# Fitting a minibinder to a sugar transporter subunit

How can a small protein cover a hydrophobic surface that has polar groups scattered through it? Burying leucines is generally favorable, but burying a histidine or an asparagine takes away its water, and the binder has to repay that cost. That was the problem posed by this site on the PTS sugar transporter subunit IIA from Marinococcus.

The target sequence was: MKFLPEEMINVQHPVSSPEEAIRAAGDLLEKEKTISSSYIQAMVEAYISQGAYFVLAPGVAVPHARPQDGALESAISFVQLEEPVVFGHSTNDPVTLVFGLSAASNDEHLHILQKLTMLLNDPSTIEHMKKAQNVEDIKKIIQRSGMKK

The starting minibinder, 67 residues long, was: MSEEELKEYEKIKIIGLMAIFANIFGLTLDEAAELQDEFVKEMYSEEERADLRERLKAFLREVRARQ

Modelled complex:
């Protein structure tokens, strides 16, 4: 499992739409070979068909697709958006933090759930990530949280 | 935030995460509720867990009906 490695972190990334934000998070996953290109398209199509239900906290989205859509390795990527984007969520818009999720068909379900829960249930961690100026800021936040264990 | 508000914030995020995993792995409403219940077994009372199961099922129905 690749959980927020430096190579899968973008900070102050410009996009103009939810689709672009989803693709940006997916591009990081694909670049590190944790998904196939078909997975990115599936992430966008899941958003179109099911809406913004994966905007889980104020400003935070977790776009994803299914293992059969091309998940090669379980991984989480991170994009901090330069400008907030409206995904269409009733209460959590606009989005500034996008966590691309690849969940492969293996026995890591509870471990991935545990890591994401730790991240999303700590408001100070989310606030610091929204204020990050560079990748090094994000790396320090992740280290202090203990999420890399 | 008050203790009650923090608890509700936590519950909403758990429901959302469980819905994501249910859709990733093609879980039925009952299977998703079972996974959630096991995940939060030590975090919430039986009454709270019963409420969370119903909220998750309702949320998943809504998400899946948009198609």
């Amino acid at each position: 499992m690749k959980f927020l490695p430096e190579e899968m972190i973008n900070v102050q990334h410009p996009v103009s739409s939810p689709e672009e934000a989803i693709r940006a998070a997916g591009d990081l996953l694909e670049k590190e070979k944790t998904i196939s290109s078909s997975y990115i398209q599936a992430m966008v199509e899941a958003y179109i068909s099911q809406g913004a239900y994966f905007v889980l906290a104020p400003g935070v989205a977790v776009p994803h697709a299914r293992p059969q859509d091309g998940a090669l390795e379980s991984a989480i990527s991170f994009v901090q958006l330069e400008e907030p984007v409206v995904f269409g969520h009733s209460t959590n818009d606009p989005v500034t933090l996008v966590f691309g999720l690849s969940a492969a068909s293996n026995d890591e379900h509870l471990h991935i759930l545990q890591k994401l829960t730790m991240l999303l249930n700590d408001p100070s961690t989310i606030e610091h990530m929204k204020k990050a100026q560079n990748v090094e800021d994000i790396k320090k936040i992740i280290q202090r949280s203990g999420m890399k264990k | 935030m008050s203790e009650e508000e923090l608890k509700e914030y936590e519950k909403i995020k758990i429901i959302g995460l469980m819905a994501i995993f249910a859709n990733i792995f093609g879980l039925t409403l009952d299977e998703a509720a079972e996974l959630q219940d096991e995940f939060v077994k030590e975090m919430y009372s039986e009454e709270e867990r019963a409420d969370l199961r119903e909220r998750l099922k309702a949320f998943l129905r809504e998400v899946r009906a948009r198609q």

All structures and binding effects here were predicted; none was measured.

At the start, the binder's first helix made most of the interface. Its Leu17, Ile20, Phe21 and Ile24 covered a surface that included the target's Leu56, His64, Leu101 and Leu113. The second helix contributed Phe39, and the third reached the target's Gln50 and Tyr53. A script chose the mutations, making each trial on the best binder so far, which we will call the template.

## Along the first helix

Trial 1 combined L17W/Q67T, and predicted affinity was far lower. In the template, Leu17 sat among the target's Leu56, Leu116, Thr117 and Leu120, while Gln67, at the binder's C terminus, only grazed the target. The mutant could not be placed reliably. An indole may have been too bulky for that leucine cluster, although the two mutations were not separated.

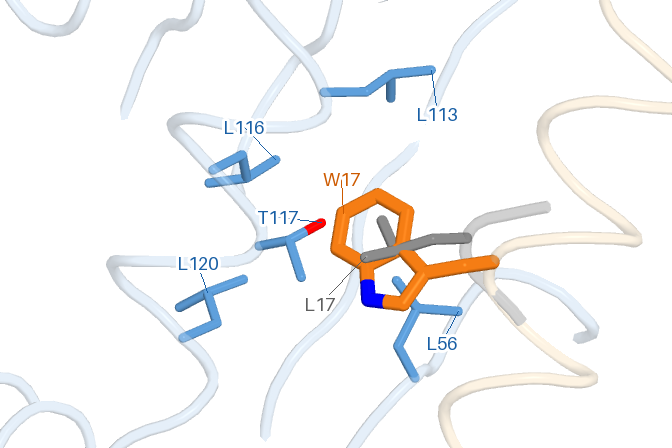
L17W is shown with the old side chain in gray, the new one in orange, and target residues Leu56, Leu113, Leu116, Thr117 and Leu120 in blue. In every panel, a dashed line is a polar contact in that particular model; the discussion ignores those that don't recur across predictions.

In trial 2, I12K/F25W was predicted to boost binding, and the pair entered the template. Position 12 made no lasting contact as either residue. Phe25 had touched the target's Pro67, Ala103 and His109; Trp25 kept the first two and exchanged the histidine for Ser105 and Asn106. Meanwhile, the binder's Met1 and Leu6 gained the target's Pro123. The broader ring may have covered this edge better, but neither mutation could claim the gain alone.

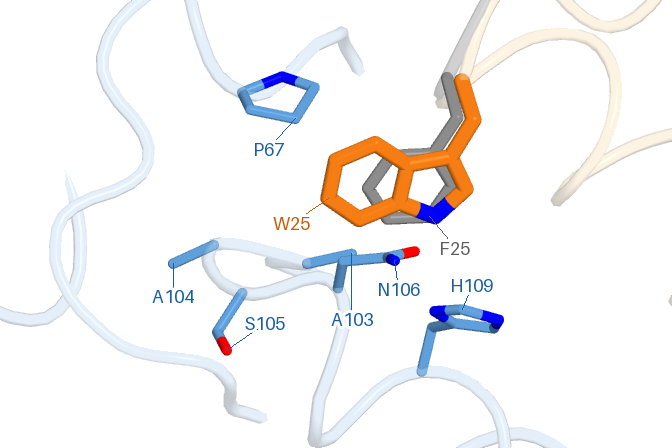
F25W is shown with target residues Pro67, Ala103, Ser105, Asn106 and His109.

Trial 3, G16F/I24W, was far less likely to bind, by the model. The binder's Gly16 had just brushed the target's Leu56, and Ile24 had nestled against the target's His64, Pro67, Leu101 and Ala103. No dependable complex emerged. Either large ring could plausibly have held the helix away from the surface.

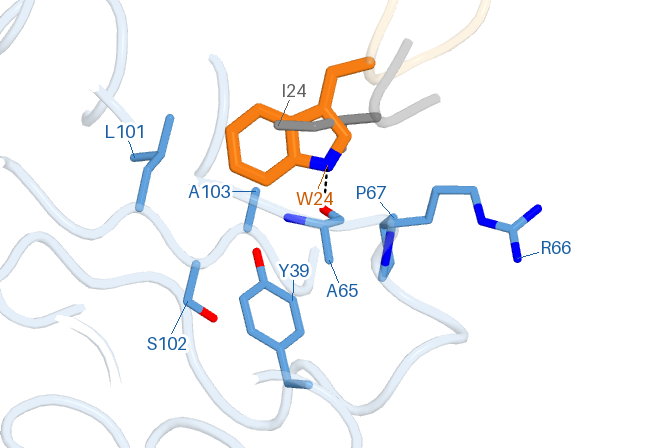
I24W appears among target residues Tyr39, Ala65, Arg66, Pro67, Leu101 and Ala103.

## The target surface from Leu110 to Asn121

With E10L/F39L, trial 4 gave what was expected to be a much weaker binder. On the first helix, Leu10 touched the target's Asn121, as Glu10 had. On the second, Phe39 had spanned the target's Leu113, Gln114 and Thr117, whereas Leu39 reached Leu110 and Leu113. Contacts with the target's Pro123 and Pro67 also disappeared. Leucine perhaps lacked the reach of the aromatic ring, but this trial alone could not divide the blame.

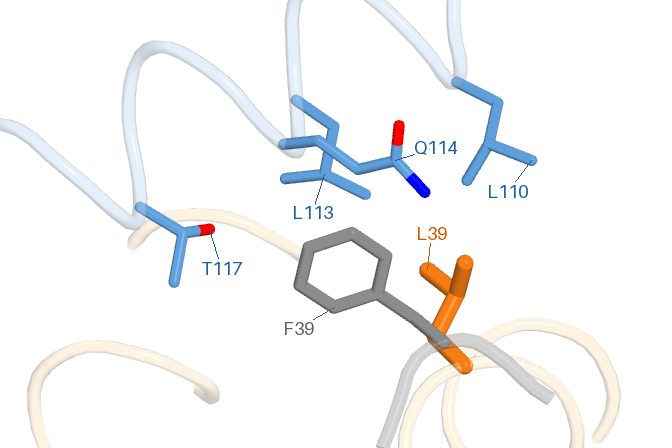
F39L is drawn beside target residues Leu110, Leu113, Gln114 and Thr117.

Trial 5 paired K13W/F39I and was predicted to diminish binding sharply. Lys13, on the first helix, had lain across the target's Leu56, Ala57, Leu120 and Asn121. Trp13 traded Asn121 for Val60 and hydrogen-bonded to the Leu120 backbone, but the binder's Leu17 lost Leu120. Ile39, like Leu39, gave up the target's Gln114 and Thr117. That shared loss suggested a role for the phenyl ring, though each trial carried a second mutation.

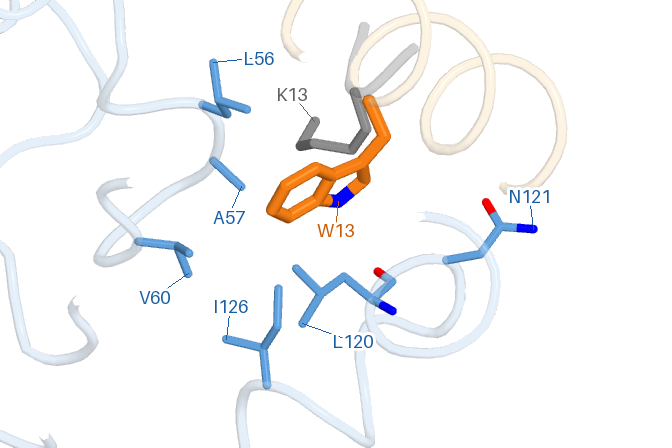
K13W is shown with target residues Leu56, Ala57, Val60, Leu120 and Asn121.

## Around the target's His64 and His109

For F21Y, in trial 6, predicted affinity was lower. Phe21 had rested against the target's Leu101, His109, Ile112 and Leu113. Tyrosine formed a hydrogen bond to His109 but no longer touched Leu101 or Ile112. The new bond apparently did not repay the lost hydrophobic packing and the cost of stripping water from a hydroxyl.

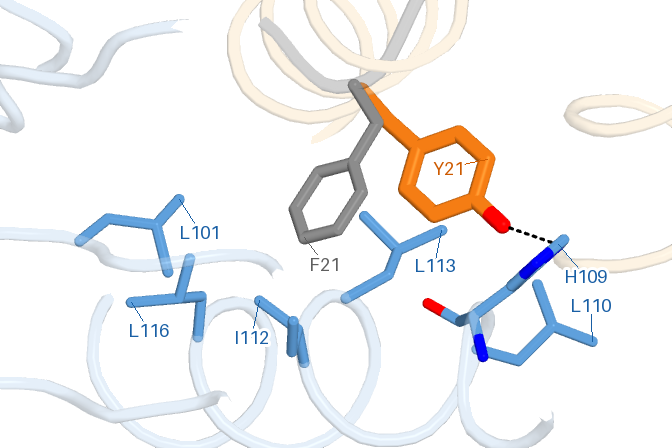
F21Y appears with target residues Leu101, His109, Ile112 and Leu113.

Trial 7 introduced I24H/W25R, making the design much less likely to bind, by the model. The template's Ile24 and Trp25 had both covered the target's Pro67 and Ala103, and their replacements yielded no trustworthy arrangement to inspect. A polar ring and a positive charge were probably poor substitutes on that nonpolar patch.

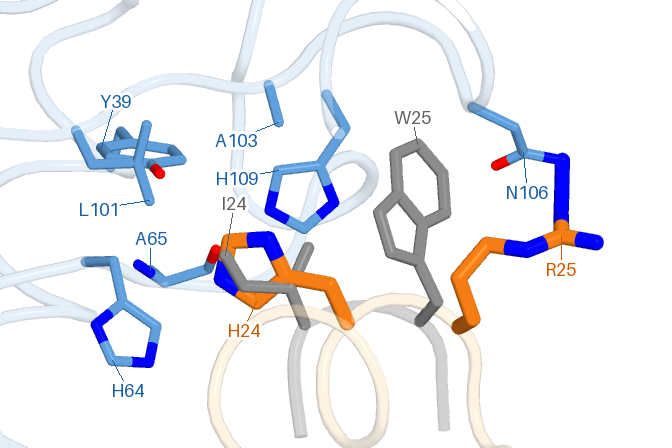
I24H/W25R is drawn with target residues His64, Ala65, Leu101, Ala103, Asn106 and His109.

The single mutation I24T, in trial 8, was expected to give a weaker binder. Threonine hydrogen-bonded to the target's His64 and touched its Ala65 and Arg66, but abandoned Pro67, Leu101 and Ala103. The binder shifted, and its Met1 and Leu6 left the target's Pro123. Both side chains branch at the beta carbon, so the likely advantage of isoleucine was its larger, entirely nonpolar surface.

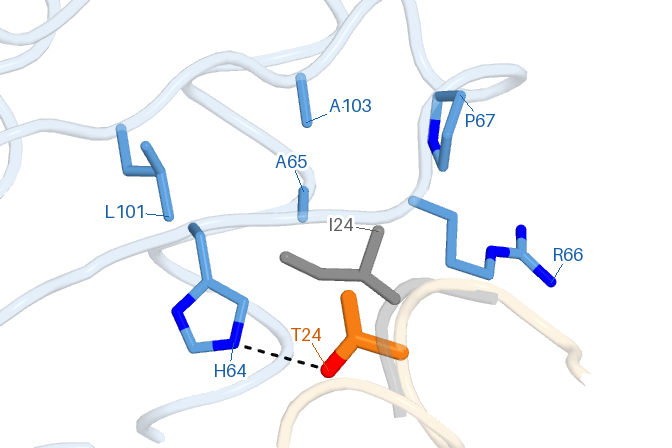
I24T is shown among target residues His64, Ala65, Arg66, Pro67, Leu101 and Ala103.

## The rims of the site

Trial 9 tested E10L alone, and predicted affinity was lower. Leucine kept the contact with the target's Asn121, while the binder's Met1 and Leu6 again lost the target's Pro123. A polar side chain seemed the better neighbor for that asparagine. The drop was smaller than in trial 4, implying that F39L had added harm of its own.

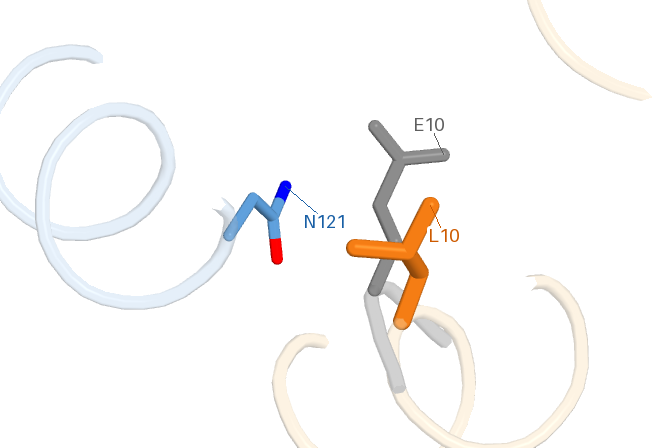
E10L is drawn next to the target's Asn121.

In trial 10, G26R/Q67Y was predicted to diminish binding greatly. Gly26, in the loop after the binder's first helix, had had no regular partner. Arginine there brought a positive charge near the target's Arg66, suggesting repulsion; the loop may also have needed glycine's flexibility. At the binder's tail, Tyr67 touched the target's Ser49 and Gln50, where glutamine had touched Gln50.

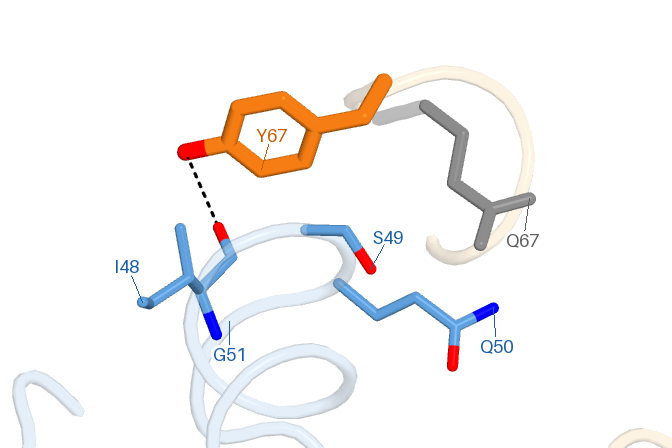
Q67Y appears with target residues Ile48, Ser49, Gln50 and Gly51.

Trial 11 took Q67Y by itself, and the design was less likely to bind, by the model. This time tyrosine only skimmed the target's Ser49 and Gln50, and the binder's Arg66 lost the target's Gly51. The ring seemed to gain little on this polar rim. Because the decline was milder than in trial 10, G26R probably accounted for the extra loss there.

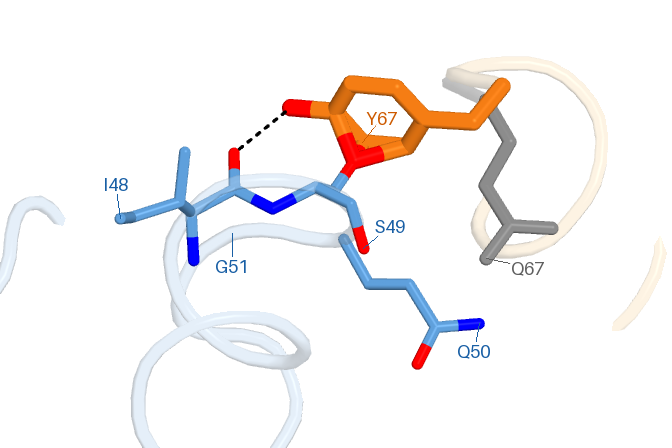
Q67Y is shown beside the target's Ile48, Ser49, Gln50 and Gly51.

Y9V/K13W, in trial 12, produced what was expected to be a weaker binder. Tyr9, early in the first helix, had hydrogen-bonded to the target's Leu120 backbone and leaned on Asn121 and Pro123; valine scarcely reached Asn121. Trp13 took over that backbone bond and extended to the target's Val60 and Ile126, yet the binder's Leu17 and Phe39 both lost the target's Thr117. As in trial 5, Leu17 also lost the target's Leu120, so the indole may have gained contacts at its neighbor's expense. It was never tested alone.

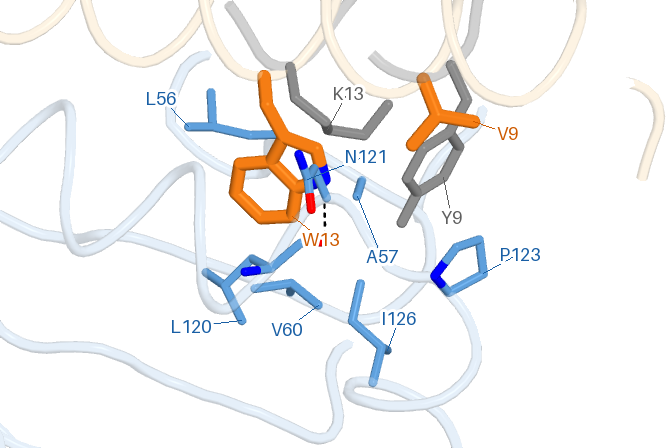
Y9V/K13W is drawn with target residues Leu56, Val60, Leu120, Asn121, Pro123 and Ile126.

Trial 13 made F59W on the third helix, and predicted affinity was much lower. Phenylalanine had rested against the target's Tyr53, which tryptophan hardly touched. The losses extended to the first helix, where Lys13, Ile20 and Phe21 parted from the target's Leu120, Tyr53 and His109, respectively. The larger ring may have disturbed how the whole bundle sat.

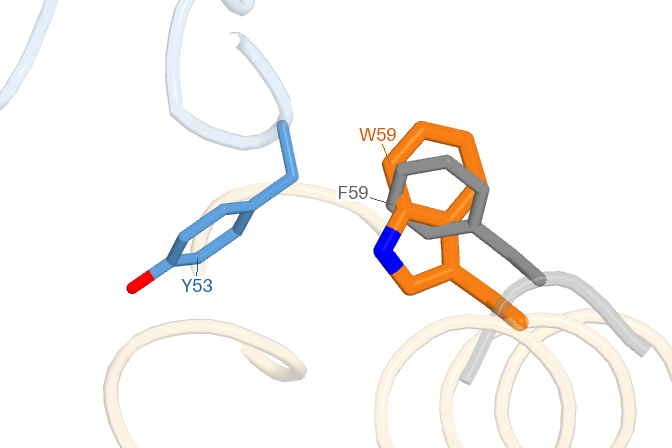
F59W appears beside the target's Tyr53.

With E10Q, trial 14 was more likely to bind, by the model, and became the template. Glutamine preserved glutamate's packing against the target's Asn121 and added a hydrogen bond to its backbone. An amide can donate a hydrogen bond, which neither a carboxylate nor leucine can do, and that offered a plausible reason for its advantage over both.

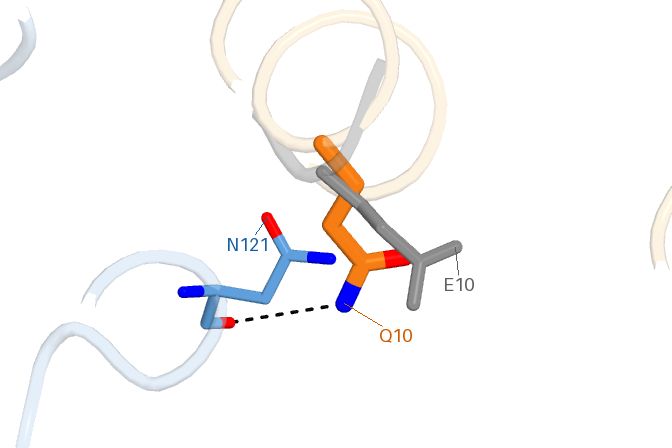
E10Q is shown with the target's Asn121.

## Across the target's Leu56 and Leu120

Trial 15 combined L17I/I20D and was expected to yield a far weaker binder. Leu17 had occupied the target's leucine cluster, and Ile20 had touched the target's Tyr53, Phe54, Leu56, Val62 and His64. The model found no convincing placement for the mutant. Burying aspartate's charge was the likeliest problem, although the altered branching at position 17 could have contributed.

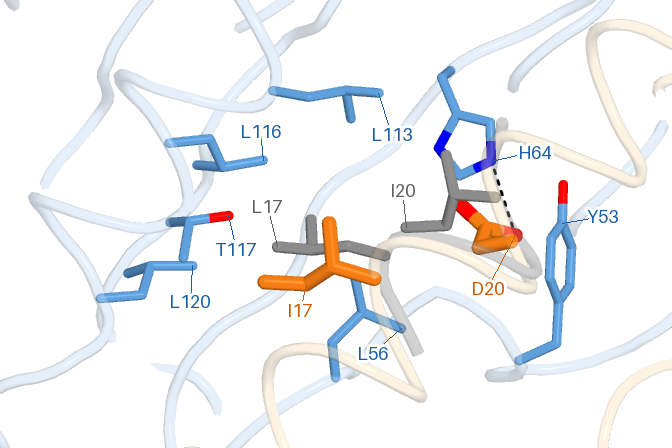
L17I/I20D is drawn among target residues Tyr53, Leu56, His64, Leu116, Thr117 and Leu120.

In trial 16, K13V was predicted to boost binding and was kept. Lysine had touched the target's Leu56, Ala57 and Leu120, whereas valine touched only Leu120. Farther along, the binder's Trp25 moved from the target's Pro67, Ala103 and Ser105 onto His109. The contacts alone did not explain the gain. Perhaps valine removed a charge from hydrophobic surroundings without the crowding suspected for tryptophan.

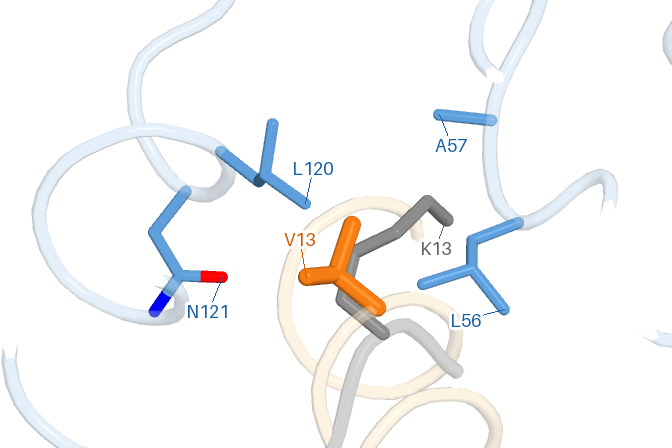
K13V appears with target residues Leu56, Ala57, Leu120 and Asn121.

## The interface as a whole

The best design carried E10Q/I12K/K13V/F25W, and its predicted affinity was far higher than that of the starting binder.

Its sequence was: MSEEELKEYQKKVIIGLMAIFANIWGLTLDEAAELQDEFVKEMYSEEERADLRERLKAFLREVRARQ

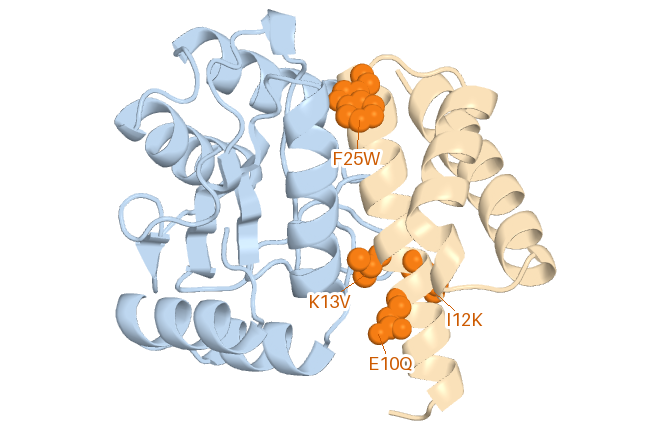
The final complex is shown with the target in pale blue, the binder in pale orange, and the E10Q/I12K/K13V/F25W side chains as orange spheres.

So what did this target want? The predictions favored a hydrophobic face on the binder, built from aliphatic Leu17, Ile20 and Ile24 and aromatic Phe21. They favored phenylalanine at 39, against the target's Leu113 and Thr117, and at 59, against its Tyr53. Near the target's Leu120 and Asn121, they preferred compact valine at binder position 13 and an amide at 10, with Tyr9 supplying another backbone hydrogen bond. Trp25, favored together with Lys12, ended up packing against and hydrogen-bonding to the target's His109.

The predictions disfavored designs that put bulkier rings or charges into the hydrophobic center, a positive charge near the target's Arg66, or tyrosine at the binder's tail. At binder positions 21 and 24, they favored keeping nonpolar packing over trading it for a hydrogen bond.